# Fitting an antibody Fv to a Linum RNase H domain

A tryptophan in a loop between a helix and a strand marks the site studied here, on an RNase H type-1 domain-containing protein from Linum. Every structure and outcome below comes from computation, not from an assay.

Target sequence: MCVNTDGSVIQSQSSTSAGGVIRDDNGRFVKAFAVNLGGGSITRAELAGIEHGVKLAWAAGASKVLIQTDSTTAISLIESATQEHPHYRHIAEIRRWISRDWQVKLEHVYRETNYTADYLASLGHSLPIGLHVYELPSSTMAYWLYFDSIGVQTPRYINP

Starting Fv: VH: EVQLVESGAEVKKPGSSVKVSCKASGGIFSLYHWSWVRQAPGQGLEWMGRINIILGDIRYAQKFQGRVTITADESTSTAYMELSSLRSEDTAVYYCARMRLFSNYGSKHYWGQGTTVTVSS VL: QSALTQPASVSGSLGQSVTISCTGTSSDIGDYDDVSWYQQHPGKAPNLMIYDNKPEPGVSNRFSGSKSGNTASLTISGLQAEDEADYYCSSYTSNFIWVFGGGTKLTVL

In silico complex, binder last:
């Protein structure tokens, strides 16, 4: 299975959320989620997206899962953070899930290939506090699922 | 830099036990699978088992089940393998190996230098 | 015997290419199983060369891996004298069991 996740912060509203989508090995929709976290940091949001994505993939019976995120910081924290890190308890929980009897790979993707997850993270700000799981895609979600599936990318600004 | 330093060579009598250590430096000790692999003279590589420190889960290869004990000490960043009821066919080089729990493309796995165990009467 | 089947030996001349095969069952080398290749010189620990058909950082691009069906292949192009070694394939299954091939001795002529 493949899981794409993203985190989102709206500072003016003190609002933190995450979202993600799970596809099977044929790229077919399995589940999606959005979570309203209340307040917090972008790091908390990115980690929450990964945590919920991993848990839902396990519950769906995955034996091999690819977790895709645009957050190099979240990947680095999961790989190397020590007990002194402010988010250590959350990182440790993620580590417990990824170390179960399955194969997990964390992979960086660019934001321009992660639009469905970005949409779901943004949606989370408008939902009641907590996790919201979607068994079927909405029309808006189906648009972004199609957009991600055909590999359409906007030009990325490349710093010299 | 990642280094896996194993304990020194041992000569043992049949029926005794051997405990090989593997001291790790670099990275977070509990964030890896720690495996043991052996190679008898002129033979291929044999996986013996591994420990998942985070879950406390230990898996042994069927051939070694009942004779091998794999442990770890997080405070010293050291993995251990003890093989009991030694026989002459247990004469081999014993390697510890570090494998990431997950990885991106290009991750390197690390091996210790090997510990020679000779079982002779 | 070993869970993965490799030829006992292969040989090639300097500058040529060789391919080493590694065959398993569908449970050992399947769509979800990652195959690795190790190089071992005499008296040394095995060195990981290829993971999931991709060379490890610092490994020459002369080394390449591929997988088709239940067979993995290691190809070494532009053979050099230092390529003479034992080569092992391995598969790390979804149950975290390592399976190894019996090894292949490469001789550079």
């Amino acid at each position: 299975m493949c899981v794409n996740t993203d985190g989102s912060v709206i500072q003016s509203q003190s609002s933190t959320s995450a979202g993600g989508v799970i596809r099977d090995d044929n790229g077919r929709f399995v589940k999606a989620f959005a979570v309203n976290l209340g307040g917090g940091s972008i790091t908390r949001a990115e980690l929450a997206g990964i945590e919920h994505g991993v848990k839902l993939a396990w519950a769906a019976g995955a034996s091999k899962v690819l977790i895709q995120t645009d957050s190099t910081t979240a990947i680095s924290l999961i790989e190397s953070a020590t007990q002194e890190h402010p988010h250590y308890r959350h990182i440790a929980e993620i580590r417990r899930w990824i170390s179960r009897d399955w194969q997990v790979k964390l992979e960086h993707v660019y934001r321009e290939t992660n639009y469905t997850a970005d949409y779901l993270a943004s949606l989370g700000h408008s939902l009641p506090i907590g996790l919201h799981v979607y068994e079927l895609p909405s029309s808006t979600m189906a648009y972004w699922l199609y957009f991600d599936s055909i590999g359409v990318q906007t030009p990325r600004y490349i710093n010299p | 830099e990642v280094q896996l330093v194993e304990s020194g060579a041992e000569v043992k009598k049949p029926g005794s036990s051997v405990k090989v250590s593997c001291k790790a430096s670099g990275g977070i000790f509990s964030l890896y699978h720690w495996s043991w692999v052996r190679q008898a003279p002129g033979q291929g590589l044999e996986w013996m088992g591994r420990i998942n420190i985070i879950l406390g889960d230990i898996r042994y290869a069927q051939k070694f089940q009942g004779r091998v004990t794999i442990t770890a000490d997080e405070s010293t960043s050291t993995a251990y393998m003890e093989l009991s009821s030694l026989r002459s066919e247990d004469t081999a080089v014993y390697y510890c190996a570090r494998m990431r729990l997950f990885s991106n493309y290009g991750s390197k796995h690390y091996w210790g230098q090997g510990t020679t165990v000779t079982v002779s009467s | 015997q070993s869970a993965l089947t490799q030829p006992a030996s292969v040989s090639g001349s300097l500058g040529q290419s060789v391919t080493i095969s590694c065959t398993g069952t569908s449970s050992d080398i399947g769509d979800y199983d990652d195959v690795s290749w190790y190089q071992q010189h005499p008296g040394k620990a095995p060195n990981l060369m290829i993971y999931d058909n991709k060379p490890e950082p610092g490994v020459s691009n002369r080394f390449s891996g591929s997988k088709s069906g239940n067979t993995a292949s290691l190809t070494i192009s532009g053979l050099q004298a230092e390529d003479e070694a034992d080569y092992y394939c391995s598969s790390y299954t979804s149950n975290f069991i390592w399976v190894f091939g019996g090894g292949t001795k490469l001789t550079v002529l």

HC and LC denote the binder's heavy and light chains, each numbered sequentially. Each mutant is made from, and compared with, the best design so far, called the incumbent.

## 1. LC S94G

Problem: LC S94, in CDR-L3, grazes target S63, D101, W102 and Q103. How does glycine affect predicted binding?

Solution: Predicted binding is essentially unaffected, and the start remains the incumbent. Glycine still grazes all but S63, suggesting that the hydroxyl adds little here.

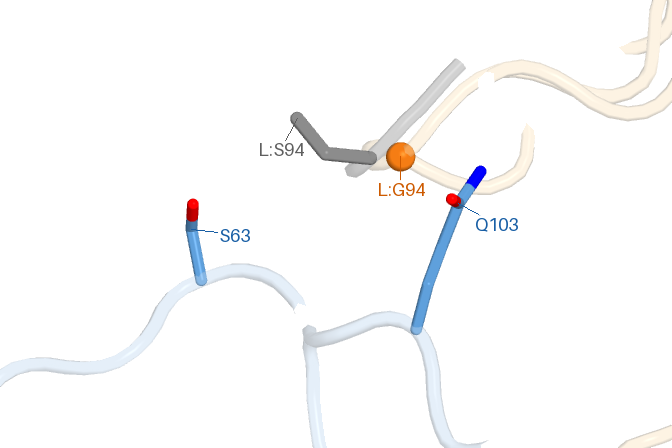
LC S94G beside target S63 and Q103, with the old side chain gray, the new residue orange and the target blue. Each close-up shows one of several predicted models, with close polar atoms joined by dashes; only those that persist from model to model count as bonds in the text.

## 2. HC I28L/S103P

Problem: HC I28, in CDR-H1, rests against target S80, while HC S103, in CDR-H3, skims target V104, K105 and L106. Is this mutant predicted to bind more tightly or more loosely?

Solution: Far more loosely in the prediction, so it is dropped. No reliable pose emerges. Proline lacks a backbone NH and may fit poorly beside the target strand, but either mutation could be responsible.

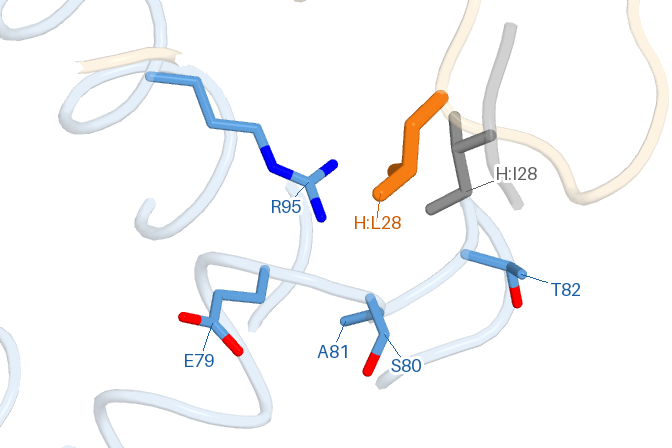
HC I28L, overlaid on the earlier pose, with target E79, S80, A81, T82 and R95.

## 3. LC Y32R

Problem: LC Y32, in CDR-L1, lies against target D25 and hydrogen-bonds to it. Would arginine change predicted binding?

Solution: Yes, predicted binding is stronger, and this mutant becomes the incumbent. Arginine only brushes target Q103. The LC D31 backbone gains a hydrogen bond to target K64, while that of LC Y92 loses one to target Q103. The benefit may come from the loops resettling.

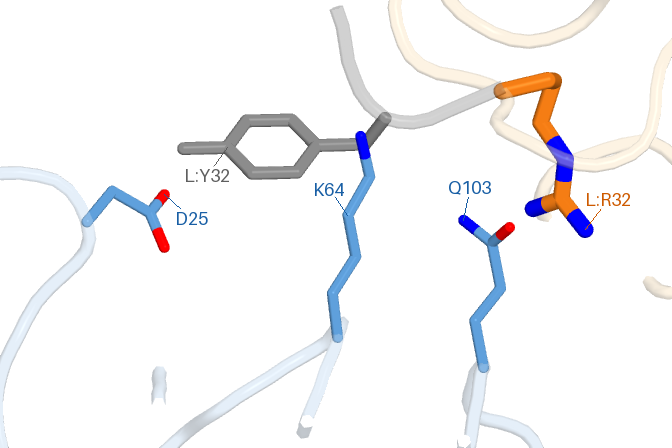
LC Y32R with target D25, K64 and Q103.

## 4. LC R32Y/F96G

Problem: LC R32 brushes target Q103, and LC F96, in CDR-L3, leans on target D101. Is predicted binding preserved in this mutant?

Solution: Yes, it is essentially preserved in the model, and the incumbent stays. Tyrosine packs against target K64, glycine makes no lasting contact, and the LC D31 backbone bond disappears. Either the phenyl ring is dispensable or the mutations offset each other.

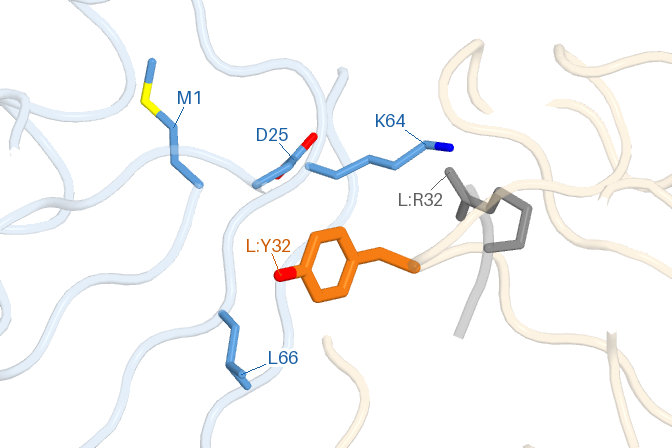
LC R32Y, with the old binder overlaid on the new pose, near target M1, D25, K64 and L66.

## 5. HC L31S/LC D33N

Problem: HC L31, in CDR-H1, packs against target R95, and LC D33, in CDR-L1, forms a salt bridge with target K64. What do these mutations do to predicted binding?

Solution: Predicted binding decreases sharply, and the incumbent stays. The mutant cannot be placed with confidence. Serine offers less nonpolar surface and asparagine removes a charge, so either could account for the loss.

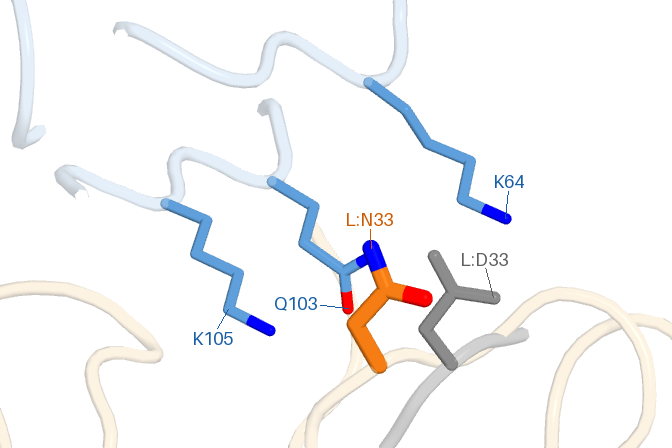
LC D33N with target K64, Q103 and K105.

## 6. LC S94G/F96S

Problem: LC S94 now has no stable target contact, and LC F96 rests on target D101. Is this mutant expected to bind more tightly or more loosely?

Solution: Neither; it is predicted to bind about as well and is not kept. Glycine grazes target D101 and W102, and the new serine hydrogen-bonds to D101, perhaps replacing the lost packing. HC D57 also loses its like-charge encounter with target D101.

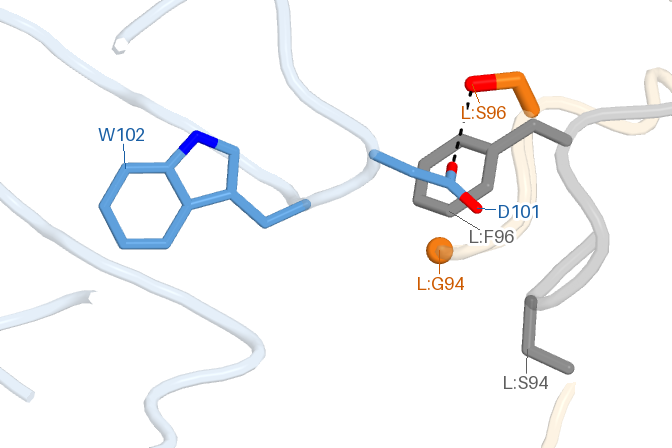
LC S94G/F96S with target D101 and W102.

## 7. HC I54H/R59N

Problem: In CDR-H2, HC I54 lies across R95, R96 and S99 of the target helix, and HC R59 forms a salt bridge with target D101. Would these mutations alter predicted binding?

Solution: Yes, predicted binding is much weaker, so both are dropped. The pose is uncertain. Histidine may fit poorly against the arginines' hydrocarbon stems, and asparagine cannot form the salt bridge, but these effects are not separated.

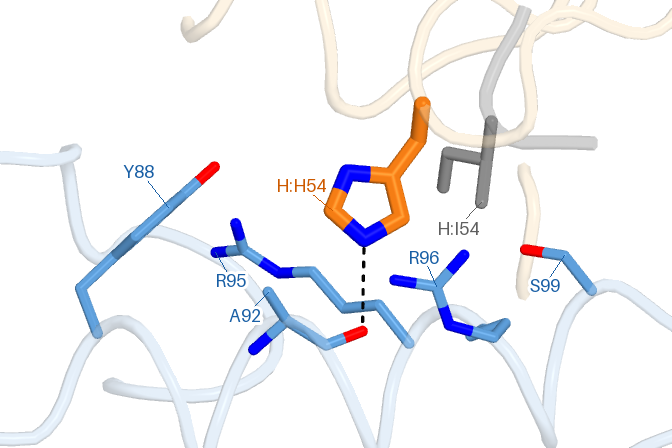
HC I54H with target Y88, A92, R95, R96 and S99.

## 8. HC I54L/LC D31L

Problem: HC I54 covers target R95, R96 and S99, and the LC D31 backbone hydrogen-bonds to target K64. Is predicted binding preserved with leucine at both positions?

Solution: No, predicted binding is reduced, and the incumbent stays. HC L54 packs only against target R95, and LC L31 just skims target K64. HC I28 gains packing with target T82, but HC F102 loses it with target V104, as does LC F96 with target D101. Isoleucine's shape may suit the helix better, though the LC mutation could also contribute.

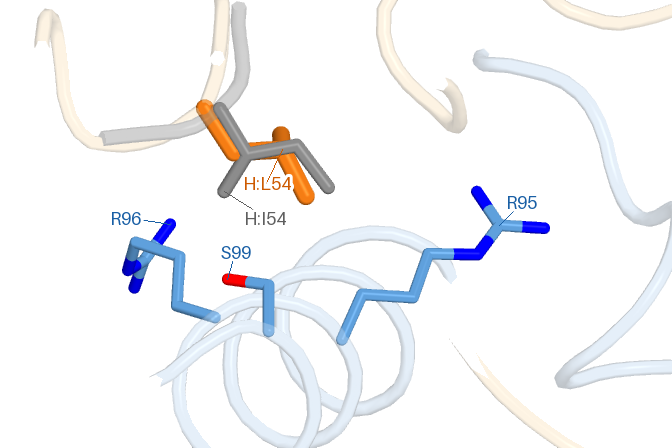
HC I54L with target R95, R96 and S99.

## 9. HC I28T/LC D33Y

Problem: HC I28 rests against target S80, and LC D33 pairs with the charge of target K64. How do these mutations affect predicted binding?

Solution: Predicted binding decreases greatly, and neither is kept. No trustworthy pose explains why. Losing the acid beside the lysine is a plausible cause, as is the smaller, more polar threonine.

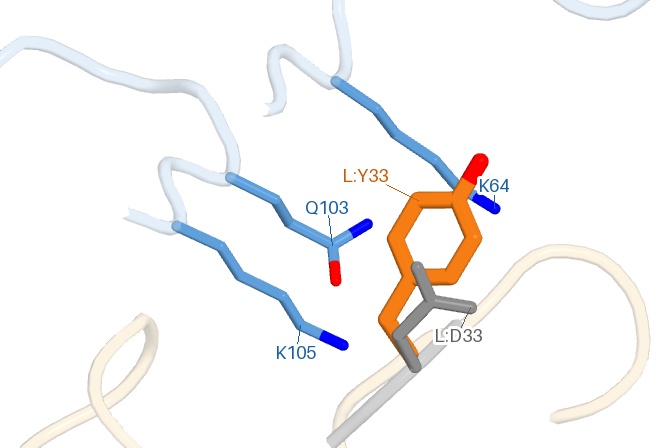
LC D33Y, overlaid on the earlier pose, with target K64, Q103 and K105.

## 10. HC R100F/LC R32Y

Problem: HC R100, in CDR-H3, only grazes target E79, and LC R32 brushes target Q103. Is this mutant predicted to bind more tightly or more loosely?

Solution: More tightly in the model, making it the incumbent. HC F100 and L31 now pack against target E79. LC Y32 hydrogen-bonds to target D25 and lies against target K64, which gains a salt bridge with LC D34 and loses its bond to the LC D31 backbone. Better packing may explain the gain, but neither mutation is tested alone.

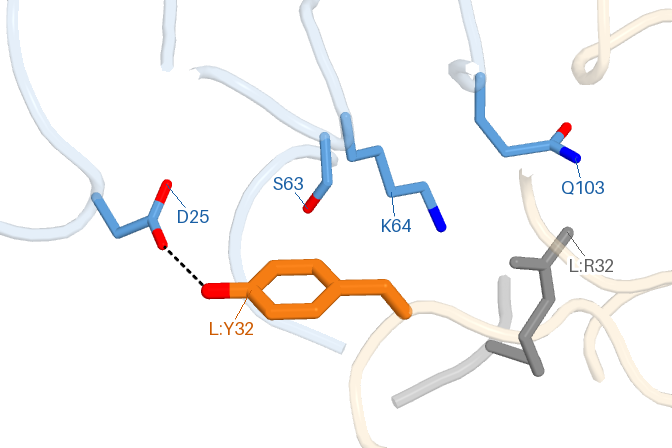
LC R32Y with target D25, S63, K64 and Q103.

## 11. LC S94G/F96S

Problem: LC S94 now shares a backbone-to-backbone hydrogen bond with target W102, while LC F96 lightly touches target S99 through Q103. Would these mutations change this incumbent's predicted binding?

Solution: Yes, predicted binding is far stronger, and both are carried forward. Glycine keeps the backbone bond, and serine grazes target D101. HC H33 and N52 gain hydrogen bonds to target S99, and HC L55 gains packing with target R96. The links from LC Y32 to target D25 and from LC D34 to target K64 are lost.

A slimmer CDR-L3 may let the HC settle against the helix. The same pair is neutral in mutant 6, so its value appears to depend on the surrounding sequence.

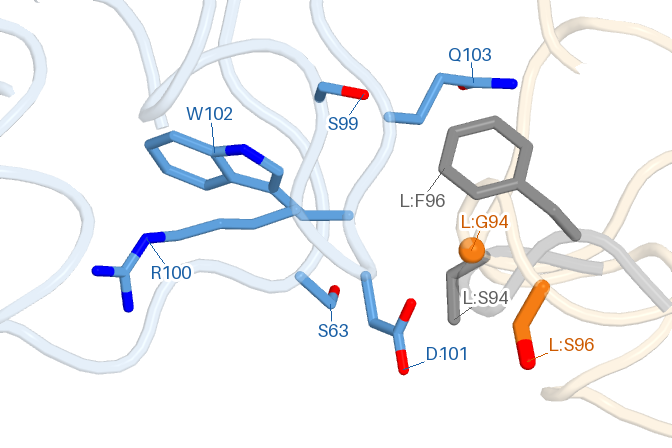
LC S94G/F96S with target S63 and S99 through Q103.

## 12. HC F100P/LC D33S

Problem: HC F100 now just brushes target E79. LC D33 forms salt bridges with target K64 and K105, and its backbone bonds to target Q103. Is predicted binding preserved in this mutant?

Solution: No, predicted binding is greatly reduced, and the incumbent stays. Proline has no steady contact, and serine merely skims target K105. The pose shifts: HC I28 moves from target S80 to T82, and HC S103 engages target K105 and L106. HC H33 loses its bond to target S99, and HC R50 its salt bridge with target D101. The missing acid may have anchored the pose, though proline could also distort CDR-H3.

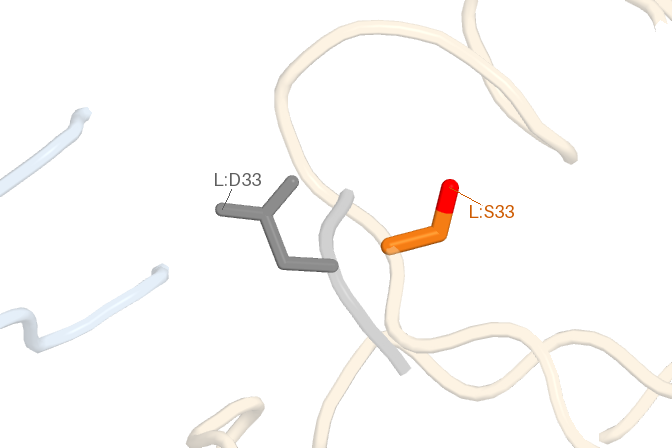
LC D33S, with the old binder overlaid on the new pose and no target residue near enough to draw.

## 13. HC S103N/LC N95S

Problem: HC S103 packs against target Q103 and bonds to the target V104 backbone through both its own backbone and its hydroxyl. LC N95, in CDR-L3, hydrogen-bonds to the target W102 backbone. What is the predicted impact of these mutations?

Solution: Predicted binding decreases steeply, so both are dropped. HC N103 keeps only the backbone bond to target V104 and packs against target K105, while LC S95 makes no lasting contact. LC S96 gains a bond to target D101, but HC H33 and N52 lose bonds to target S99, and HC L101 loses packing with target I98. Reaching the target backbone probably requires particular side-chain lengths at one or both positions.

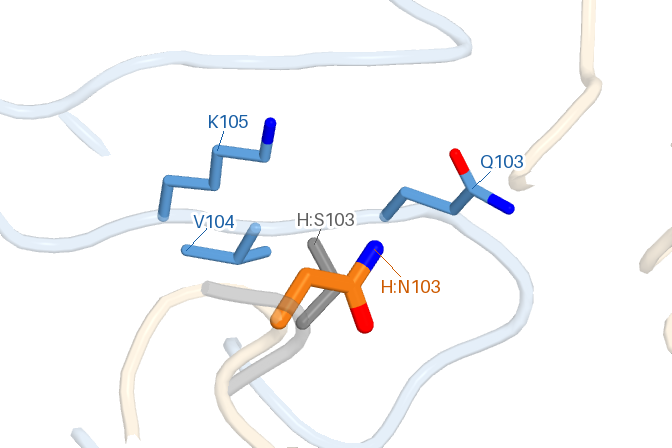
HC S103N with target Q103, V104 and K105.

## 14. HC N104D

Problem: HC N104, in CDR-H3, lies against target K105 and hydrogen-bonds to the target L106 backbone. Is the aspartate mutant predicted to bind more tightly or more loosely?

Solution: Far more loosely in the model, and the incumbent stays. Aspartate keeps the packing and adds a salt bridge with target K105, but loses the backbone bond. Bonds from HC H33 and N52 to target S99 also vanish, as does HC L101 packing with target I98. The amide probably donates a hydrogen bond that a carboxylate cannot, and the new charge pair seems not to compensate.

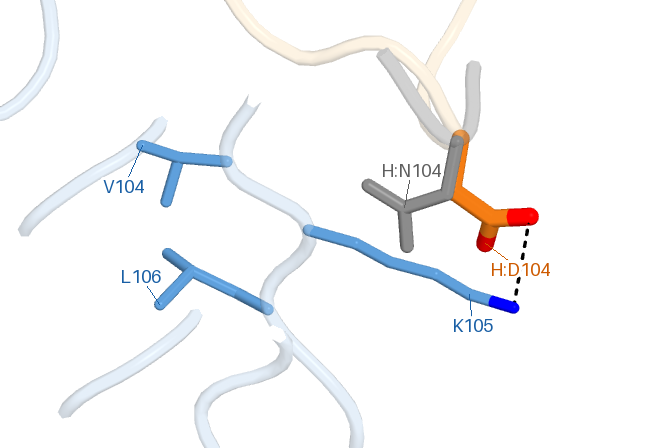
HC N104D with target V104, K105 and L106.

## What this target wants from a binder

Mutant 11 is the best design overall and is predicted to bind far better than the start. It carries HC R100F and LC S94G/F96S, with tyrosine back at LC 32.

Its sequence: VH: EVQLVESGAEVKKPGSSVKVSCKASGGIFSLYHWSWVRQAPGQGLEWMGRINIILGDIRYAQKFQGRVTITADESTSTAYMELSSLRSEDTAVYYCARMFLFSNYGSKHYWGQGTTVTVSS VL: QSALTQPASVSGSLGQSVTISCTGTSSDIGDYDDVSWYQQHPGKAPNLMIYDNKPEPGVSNRFSGSKSGNTASLTISGLQAEDEADYYCSSYTGNSIWVFGGGTKLTVL

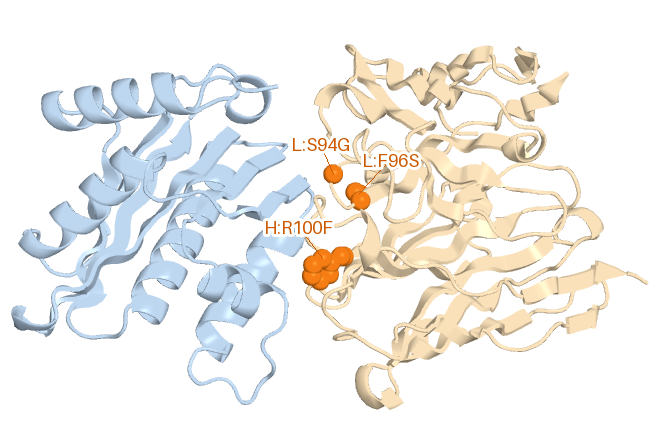
The whole final complex, with the target pale blue, the binder pale orange and side chains that differ from the start as orange spheres.

The predictions favor nonpolar side chains along the target helices and adjoining loops: HC I28 on target S80, HC L31 on target R95, and HC I54 and L55 around target R96 and S99. HC F102, never mutated here, nestles among target I78, E79, I98, V104 and L106.

They also favor short polar side chains that reach the target backbone, namely HC S103, HC N104 and LC N95, with HC H33 and N52 bonding to target S99. Charges match at LC D33, facing target K64 and K105, and at HC R50 and R59, facing target D101. Small residues at LC 94 and 96 help as a pair when HC F100 and LC Y32 are present.

The clearest change to avoid is aspartate at HC 104. The predictions also disfavor removing the LC D33 acid, replacing HC I28 or I54, and putting proline at HC 100 or 103, although that evidence comes only from double mutants.